Minibinder variants against an Actinomycetota thioredoxin domain-containing protein

The target is a thioredoxin domain-containing protein from Actinomycetota.

Target sequence: MAQSQTPEALAFKASTVDGAAFDAASLSGKPVVFWFWAPWCTVCRAESPDVAKVAAELKGKVTFIGIAGLGSVPDMQAFVFETGTGDFIHLADSDGSLWARFGVVAQPSFVFVTPSGQVQEFTGGLGADDLRTVATQLLVA

Starting binder sequence: RNFRRYEFELYFEINGKEYSKPINFASIRDTFDASIAFRDDDGDWYEVIYRIKDGKLSDPYEVIKIR

Folding the sequences together gives this model.
Amino acid sequence: MAQSQTPEALAFKASTVDGAAFDAASLSGKPVVFWFWAPWCTVCRAESPDVAKVAAELKGKVTFIGIAGLGSVPDMQAFVFETGTGDFIHLADSDGSLWARFGVVAQPSFVFVTPSGQVQEFTGGLGADDLRTVATQLLVA
Amino acid sequence: RNFRRYEFELYFEINGKEYSKPINFASIRDTFDASIAFRDDDGDWYEVIYRIKDGKLSDPYEVIKIR
């Protein structure tokens, strides 16, 4: 789909939890997994080893991006350090606009974006096997 | 592709007071945990954890105060 155009799902800019600028348009044409989490979220923390594992397995093939919400940036940074998920980028959704953009109302949630820019959202935790399967399907989409 | 749609009323208690919230979402799993952030009448925030087992809402729920 429109390779010279930024898909609506990726037409946003944000800051990482470390304060760096990030332009999601740079993800155009790539398979992307967005992982929505809150620093106080017990379910999110429990699944984080599986997310870290699959993100590492698919590094260079599928881009994983965390989208942290419903908490302070210091708490988001602590979560990333404590869970060992620092090998991929996490965006700070301090004003809630990214969660709202994707219609995310519960945590954890995943949003899968195909290279053509099509979007599928899933609420609830995914185990490593299911996450790997769905993320890998993006490679042939 | 094998997603399921979930639609139910989540009932829970915070400090002896009953609350409910409609839940509507899709997921590829039939057995998992998820949570919502909920603000009670006193303005305090809680994580309300609910469970899906074999495609249906399962007991018990958990309520944890957010710091």

All structures and binding effects here are computed rather than measured, and they may be mistaken.

The first variant is S35N. The binder's Ser35 lies in its third strand and hydrogen-bonds to the target's Gln107 through both backbone and side chain. Predicted binding is greatly reduced, and no reliable bound structure emerges. Asparagine is also polar, but is probably too large for a spot so close to the target backbone.

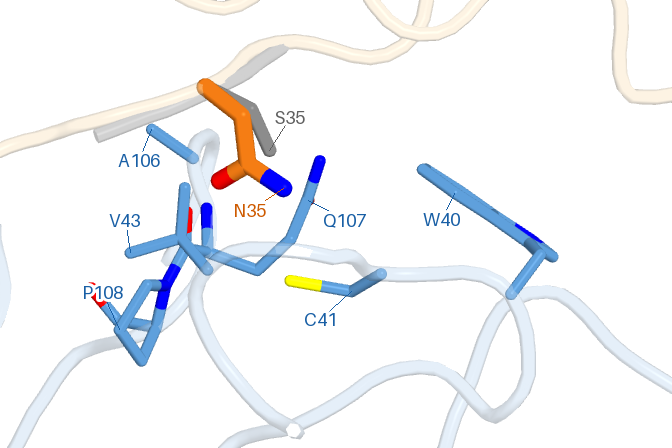
S35N overlaid on the parent's pose near the target's Trp40, Val43 and Gln107, with the old side chain gray, the new one orange and target residues blue. Throughout, dashed lines are the polar contacts of just the one model drawn; the text goes by what most predictions agree on, which may be fewer bonds.

S35V+I66V changes the same serine along with the binder's Ile66, a loop residue resting against the target's Trp40. Predicted binding is sharply reduced, with no dependable placement of the binder. Valine lacks the hydroxyl that serine offers Gln107, a plausible cause, though this pair does not separate the two substitutions.

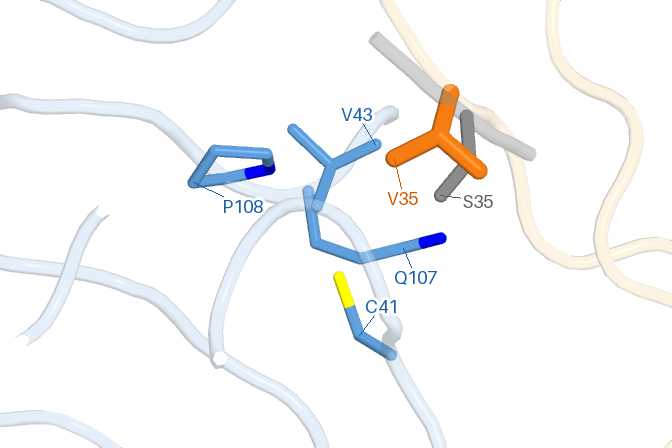
S35V beside the target's Cys41, Val43, Gln107 and Pro108.

In F25W+E47P, the binder gives up Phe25, which lies against the target's Thr123, and Glu47, which covers the target's Trp40, Cys41 and Thr42 and hydrogen-bonds to Thr42. The result is a large reduction in predicted binding and an uncertain pose. Proline cannot make glutamate's side-chain bonds and tends to disrupt strands, while tryptophan may be too bulky.

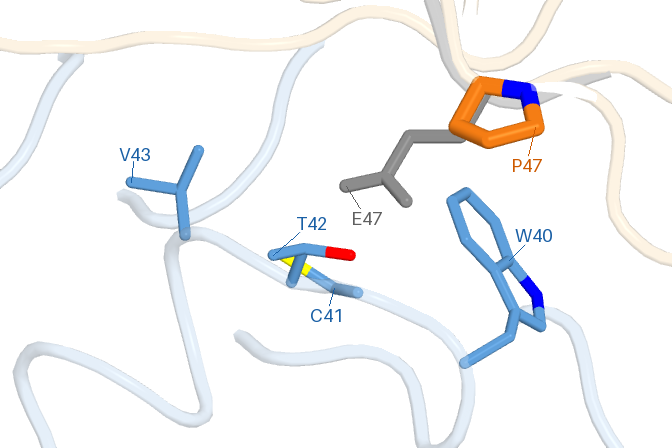
E47P overlaid on the parent's pose, with the target's Trp40, Cys41, Thr42 and Val43.

A26T alters a second-strand alanine of the binder that only grazes the target's Glu121, Phe122 and Thr123. Predicted binding is improved, and this variant becomes the parent. Thr26 contacts Phe122 and forms a backbone hydrogen bond with Thr123. Threonine favors strand conformations, so it likely helps this segment pair with the target's strand.

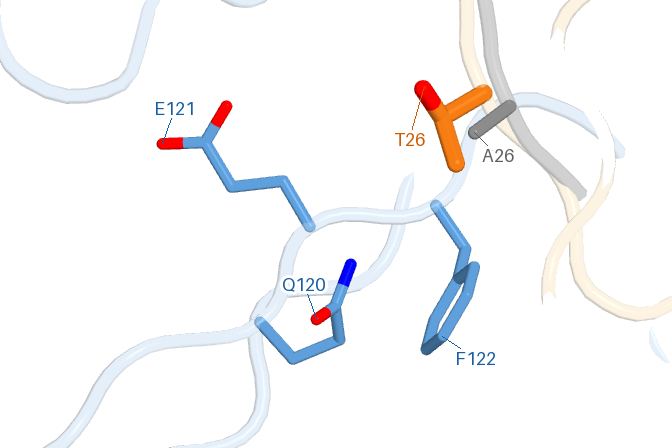
A26T next to the target's Gln120, Glu121 and Phe122.

I28F enlarges a binder loop residue that sits against the target's Phe122 and Leu126. Here predicted binding is reduced. The ring keeps those contacts and reaches the target's Asp130 and Val134, but the binder's Thr26 loses Phe122. The extra bulk may unsettle the neighboring strand, costing more than the added surface returns.

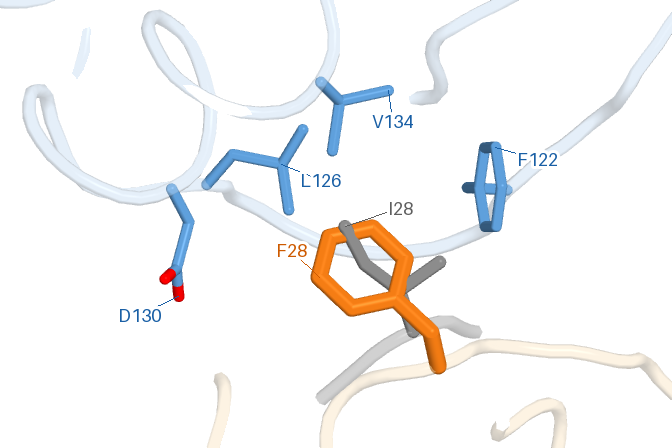
I28F among the target's Phe122, Leu126, Asp130 and Val134.

Next is S27I+R29A+F32K+I49F. The binder's Ser27 hydrogen-bonds to the target backbone at Thr123, while Arg29 bonds to that of Gly125, touches Leu126 and forms a salt bridge with Asp130. Phe32 and Ile49 lie over the target's Gly124 and Val43, respectively. Predicted binding is greatly reduced, and the complex cannot be modelled with confidence. Polar bonds and hydrophobic fit change together, so no single cause stands out.

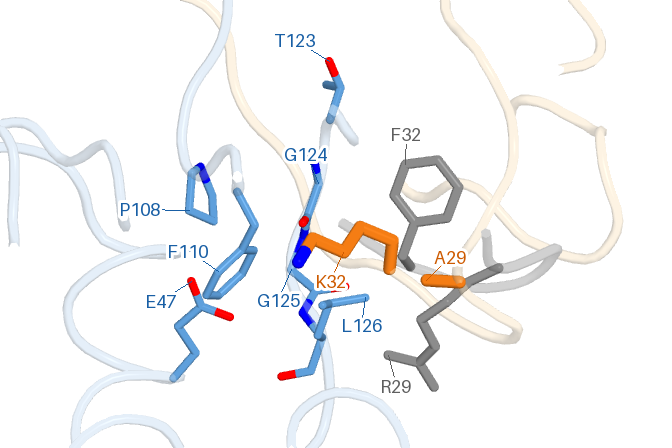
R29A and F32K overlaid on the parent's pose, near the target's Thr123, Gly124, Gly125 and Leu126.

R1Q+F25I+F32Q+D33V replaces the binder's Arg1, which has no stable contact, Phe25 on the target's Thr123, Phe32 on Gly124, and Asp33, which touches Val43 and pairs its backbone with Gly125. With these four, predicted binding is improved, making this the parent. Ile25 and Val33 keep their predecessors' contacts, Gln32 only brushes the target, and Gln1 stays free. The binder's Ile36 gains the target's Ala106, while Thr26 loses Phe122 and Arg29 its bond to Gly125. Valine probably suits the nonpolar Val43 better than a carboxylate does, although its share is not isolated.

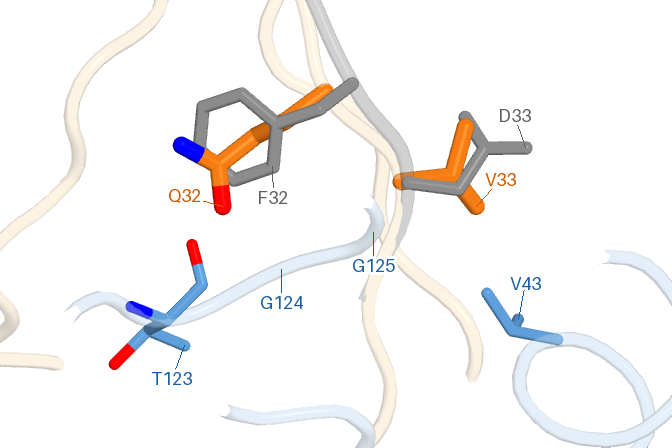
D33V and F32Q with the target's Val43, Thr123, Gly124 and Gly125.

I36K+A37I changes adjacent third-strand residues of the binder, which touch the target's Ala106 and Trp40, respectively. Predicted binding is much reduced. Lys36 hydrogen-bonds to the target backbone at Val105 and Ile37 still meets Trp40, but the binder's Ile28 loses Leu126. A charge in a nonpolar spot, or crowding against the tryptophan, could be responsible.

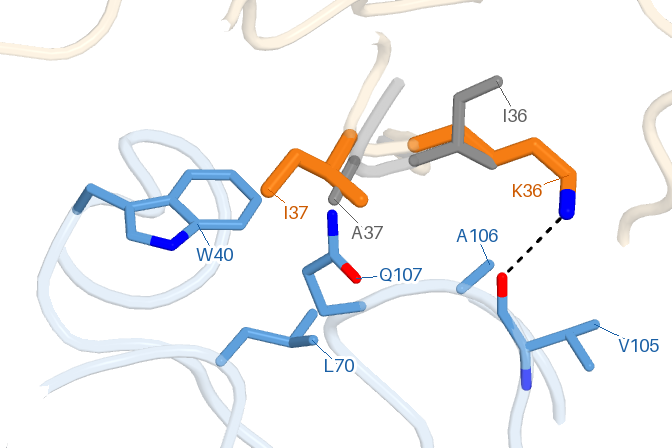
I36K and A37I near the target's Trp40, Val105, Ala106 and Gln107.

F3M+I28L+I36S+E47I acts across the interface. The binder's Phe3 contacts the target's Gln120 and Phe122, Ile28 contacts Phe122 and Leu126, Ile36 meets Ala106, and Glu47 spans Trp40 to Thr42. A large reduction in predicted binding follows, without a trustworthy pose. Isoleucine cannot reproduce glutamate's hydrogen bonds to Thr42, but the other substitutions may contribute too.

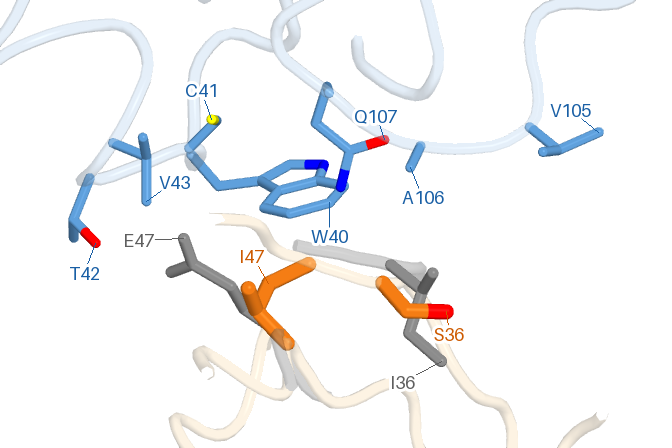
E47I and I36S overlaid on the parent's pose, with the target's Trp40, Thr42, Ala106 and Gln107.

A34V enlarges a binder alanine in light contact with the target's Val43, Gln107, Thr123 and Gly124. Predicted binding is reduced. Val34 settles on Gly124, and the binder's Gln32 gains a bond to the Thr123 backbone. Ser35 presses against Gln107 but loses its side-chain bond to that residue's backbone, which suggests that bulk at position 34 disturbs the serine next door.

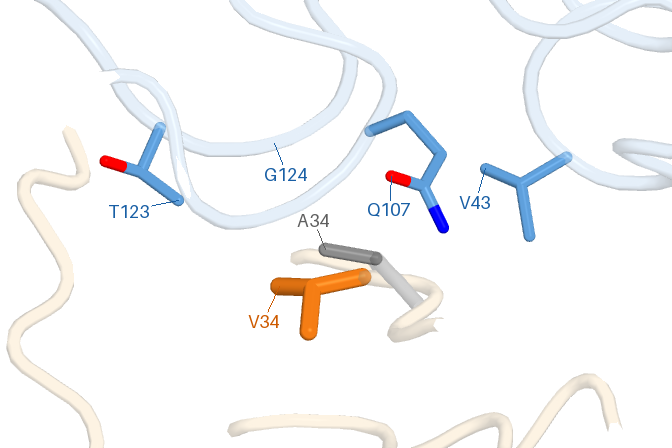
A34V amid the target's Val43, Gln107, Thr123 and Gly124.

In N24K+R29G+Q32Y, the binder's Asn24 starts out just reaching the target's Val105, and Gln32 just reaching Thr123 and Gly124. Arg29 lies against Leu126 and Asp130, with a salt bridge to the latter. This combination improves predicted binding and is carried forward. Lys24 remains peripheral, Gly29 makes no lasting contact, and Tyr32 covers Gly124. The binder's Thr26 regains Phe122 as Ile36 loses Ala106. The salt bridge is evidently dispensable here, perhaps because the ring adds surface or glycine eases the turn.

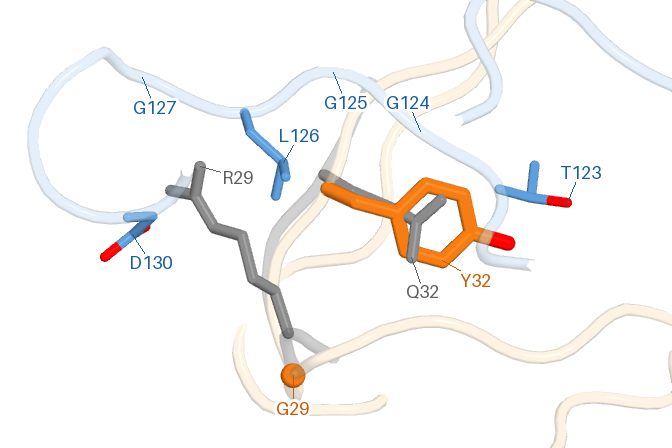
R29G and Q32Y near the target's Gly124, Leu126 and Asp130.

D30G+E62S removes two acidic binder residues, one in a loop and one in the fifth strand, neither in steady contact with the target. Predicted binding is improved, and the variant takes over as parent. The new residues also stay clear of the target, but contacts shift elsewhere. The binder's Phe3 reaches Val134, Arg5 forms a salt bridge with Glu121, and Thr26 moves from Phe122 to Glu121, while Ser27 loses its bond to Thr123 and Ile28 loses Leu126. The effect appears indirect, possibly through a more accommodating loop or less negative charge near the target's acidic residues.

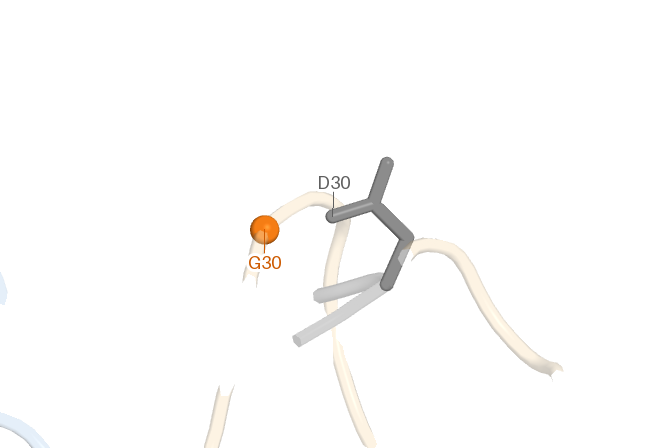
D30G, with no target residue close enough to be drawn.

F3Y+R5K+I25M makes conservative changes to the binder's Phe3 (on the target's Gln120, Phe122 and Val134), Arg5 (paired with Glu121) and Ile25 (on Thr123). Predicted binding is greatly reduced. Met25 keeps Thr123 and the binder's Ile36 picks up Ala106, but Tyr3 and Gln1 both lose Val134, and Lys5 makes no salt bridge. Lysine's shorter reach and tyrosine's added hydroxyl may loosen this end of the interface.

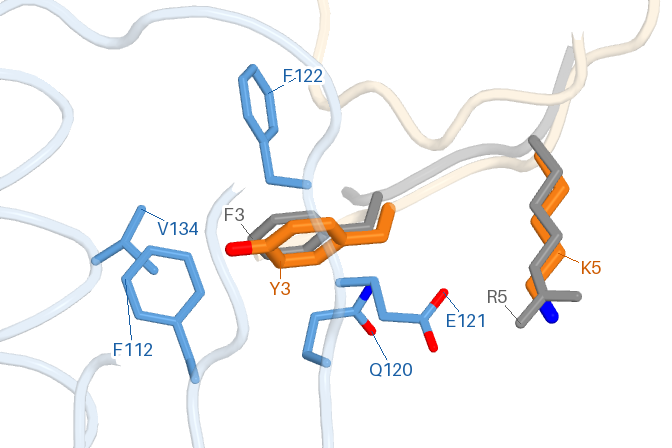
F3Y and R5K facing the target's Gln120, Glu121, Phe122 and Val134.

Q1E+Y32D introduces two acids. In the current parent, Gln1 touches the target's Val134, and Tyr32 lies against Phe122 and Leu126 while hydrogen-bonding to Asp130. For this variant, predicted binding is strongly reduced. Glu1 leaves the target and Asp32 only skims Thr123 and Gly125. The binder's Ile28 gains Leu126 and Asp130, but Phe3 loses Val134. Aspartate gives up the ring's packing and may be repelled by Asp130.

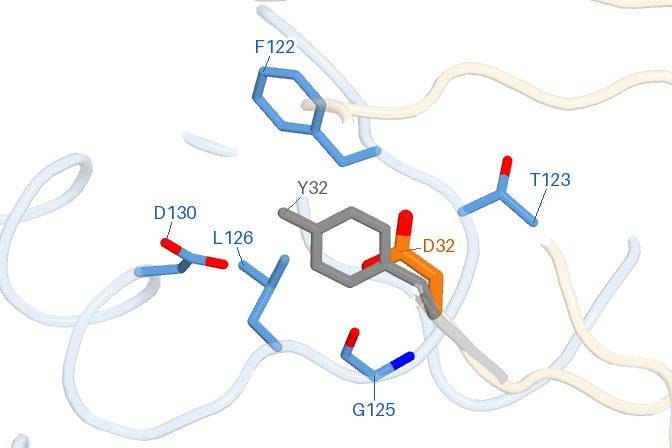
Y32D near the target's Phe122, Leu126 and Asp130.

R5L+I36S+Y50H replaces the binder's Arg5, the partner of the target's Glu121, plus two residues at the fringe, Ile36 near Val105 to Gln107 and Tyr50 near Ala106 and Thr123. Predicted binding is reduced by a wide margin. Leu5 and His50 have no stable contacts, and Ser36 remains marginal. The lost salt bridge is a likely contributor, and the smaller, more polar residues may also weaken the binder's sheet.

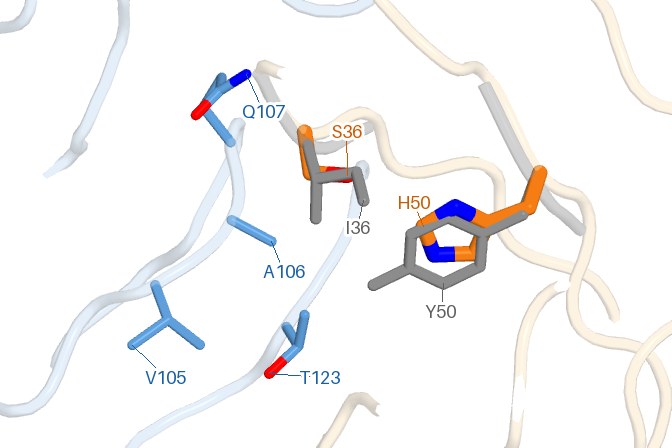
I36S and Y50H with the target's Val105, Ala106, Gln107 and Thr123.

Y32F+I66V removes the hydroxyl that the binder's Tyr32 offers the target's Asp130 and shortens Ile66, which rests on Trp40. The pair reduces predicted binding. Val66 still meets Trp40, whereas Phe32 shifts from Phe122 and Leu126 to Gly124. The binder's Ser27 and Ile28 recover Thr123 and Leu126, but Phe3 loses Val134, and Arg5 and Thr26 lose contacts with Glu121. The hydroxyl may hold the ring in position, though I66V could share the blame.

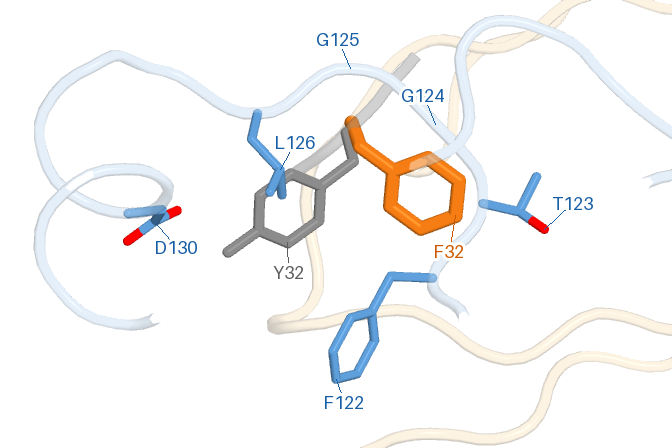
Y32F with the target's Phe122, Gly124, Leu126 and Asp130.

S27M+I28V+Y32F+I66V repeats that pair and also changes the binder's Ser27, which grazes the target's Phe122, and Ile28, which sits firmly on it. Predicted binding is greatly reduced relative to the parent. Phe32 keeps Phe122 and Val66 keeps Trp40, but Met27 and Val28 hardly reach Phe122. The binder's Gln1 loses Val134, and Ile36 gains Ala106. Thinner coverage of Phe122 probably compounds the missing bond to Asp130.

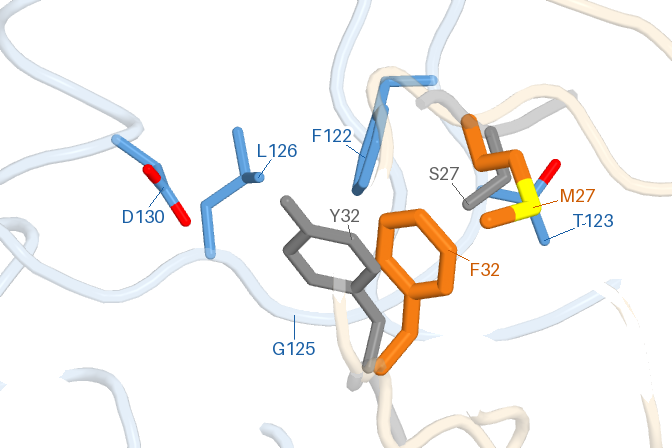
Y32F and S27M near the target's Phe122, Leu126 and Asp130.

S35V now appears alone, in a parent whose Ser35 still hydrogen-bonds to the target's Gln107. Predicted binding is drastically reduced, and no convincing pose is found. Valine is therefore damaging without I66V. Taken with S35N, this suggests that the position needs both small size and a hydroxyl.

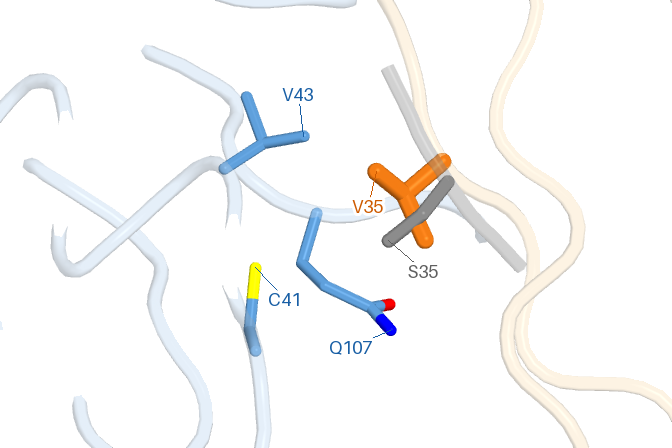
S35V beside the target's Cys41, Val43 and Gln107.

A34Y+S35N+E47R changes the binder's Ala34, close to the target's Gln107, Thr123 and Gly124, along with Ser35 on Gln107 and Glu47 on Trp40 to Thr42. The outcome is a large reduction in predicted binding, with the binder's placement unresolved. S35N did as much by itself in the starting design, and a bulky Tyr34 and a reversed charge at position 47 may add to it.

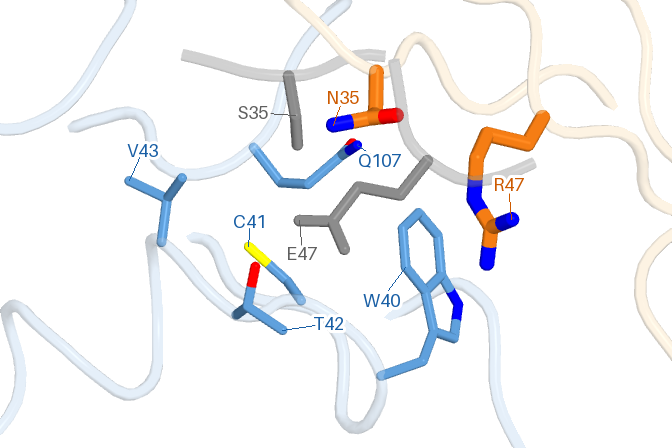
S35N and E47R with the target's Trp40, Thr42, Val43 and Gln107.

The best design overall is the parent produced by D30G+E62S. It carries R1Q+N24K+F25I+A26T+R29G+D30G+F32Y+D33V+E62S relative to the start, its predicted binding is greatly improved, and its interface is modelled with confidence.

Final binder sequence: QNFRRYEFELYFEINGKEYSKPIKITSIGGTYVASIAFRDDDGDWYEVIYRIKDGKLSDPYSVIKIR

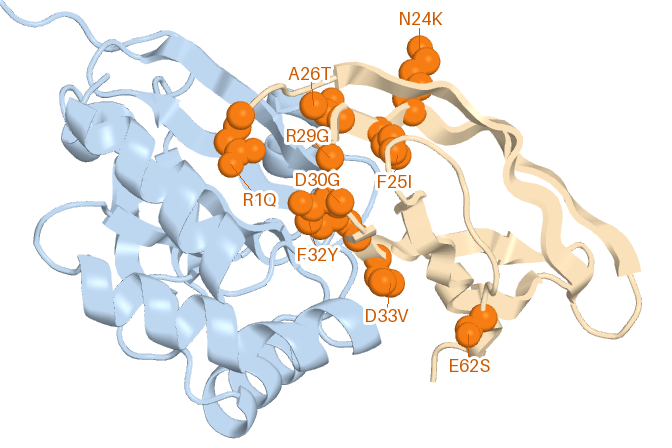
The final complex, with the target pale blue, the binder pale orange and the side chains that differ from the start as orange spheres.

The predictions favor a binder whose strands hydrogen-bond to the target backbone, with Thr26 at the target's Thr123, Val33 at Gly125 and Ser35 at Gln107. The clearest preferences, from single substitutions, are serine at binder position 35, a small alanine at 34, threonine over alanine at 26 and isoleucine over phenylalanine at 28.

Evidence for the rest comes from combined substitutions. Around the target's Phe122, Leu126 and Val134, the predictions favor hydrophobic cover from Phe3, Ile28 and Tyr32, with the tyrosine hydroxyl bonded to Asp130 and Arg5 paired with Glu121. Around the target's Trp40 to Val43, they favor Glu47 bonded to Thr42, with nonpolar Val33, Ala37, Ile49 and Ile66 alongside. Glycines suit the binder loop at 29 and 30. The changes to avoid are replacing Ser35, adding bulk at 28 or 34 and, less certainly, losing Glu47 or Arg5 or placing an acid at 32.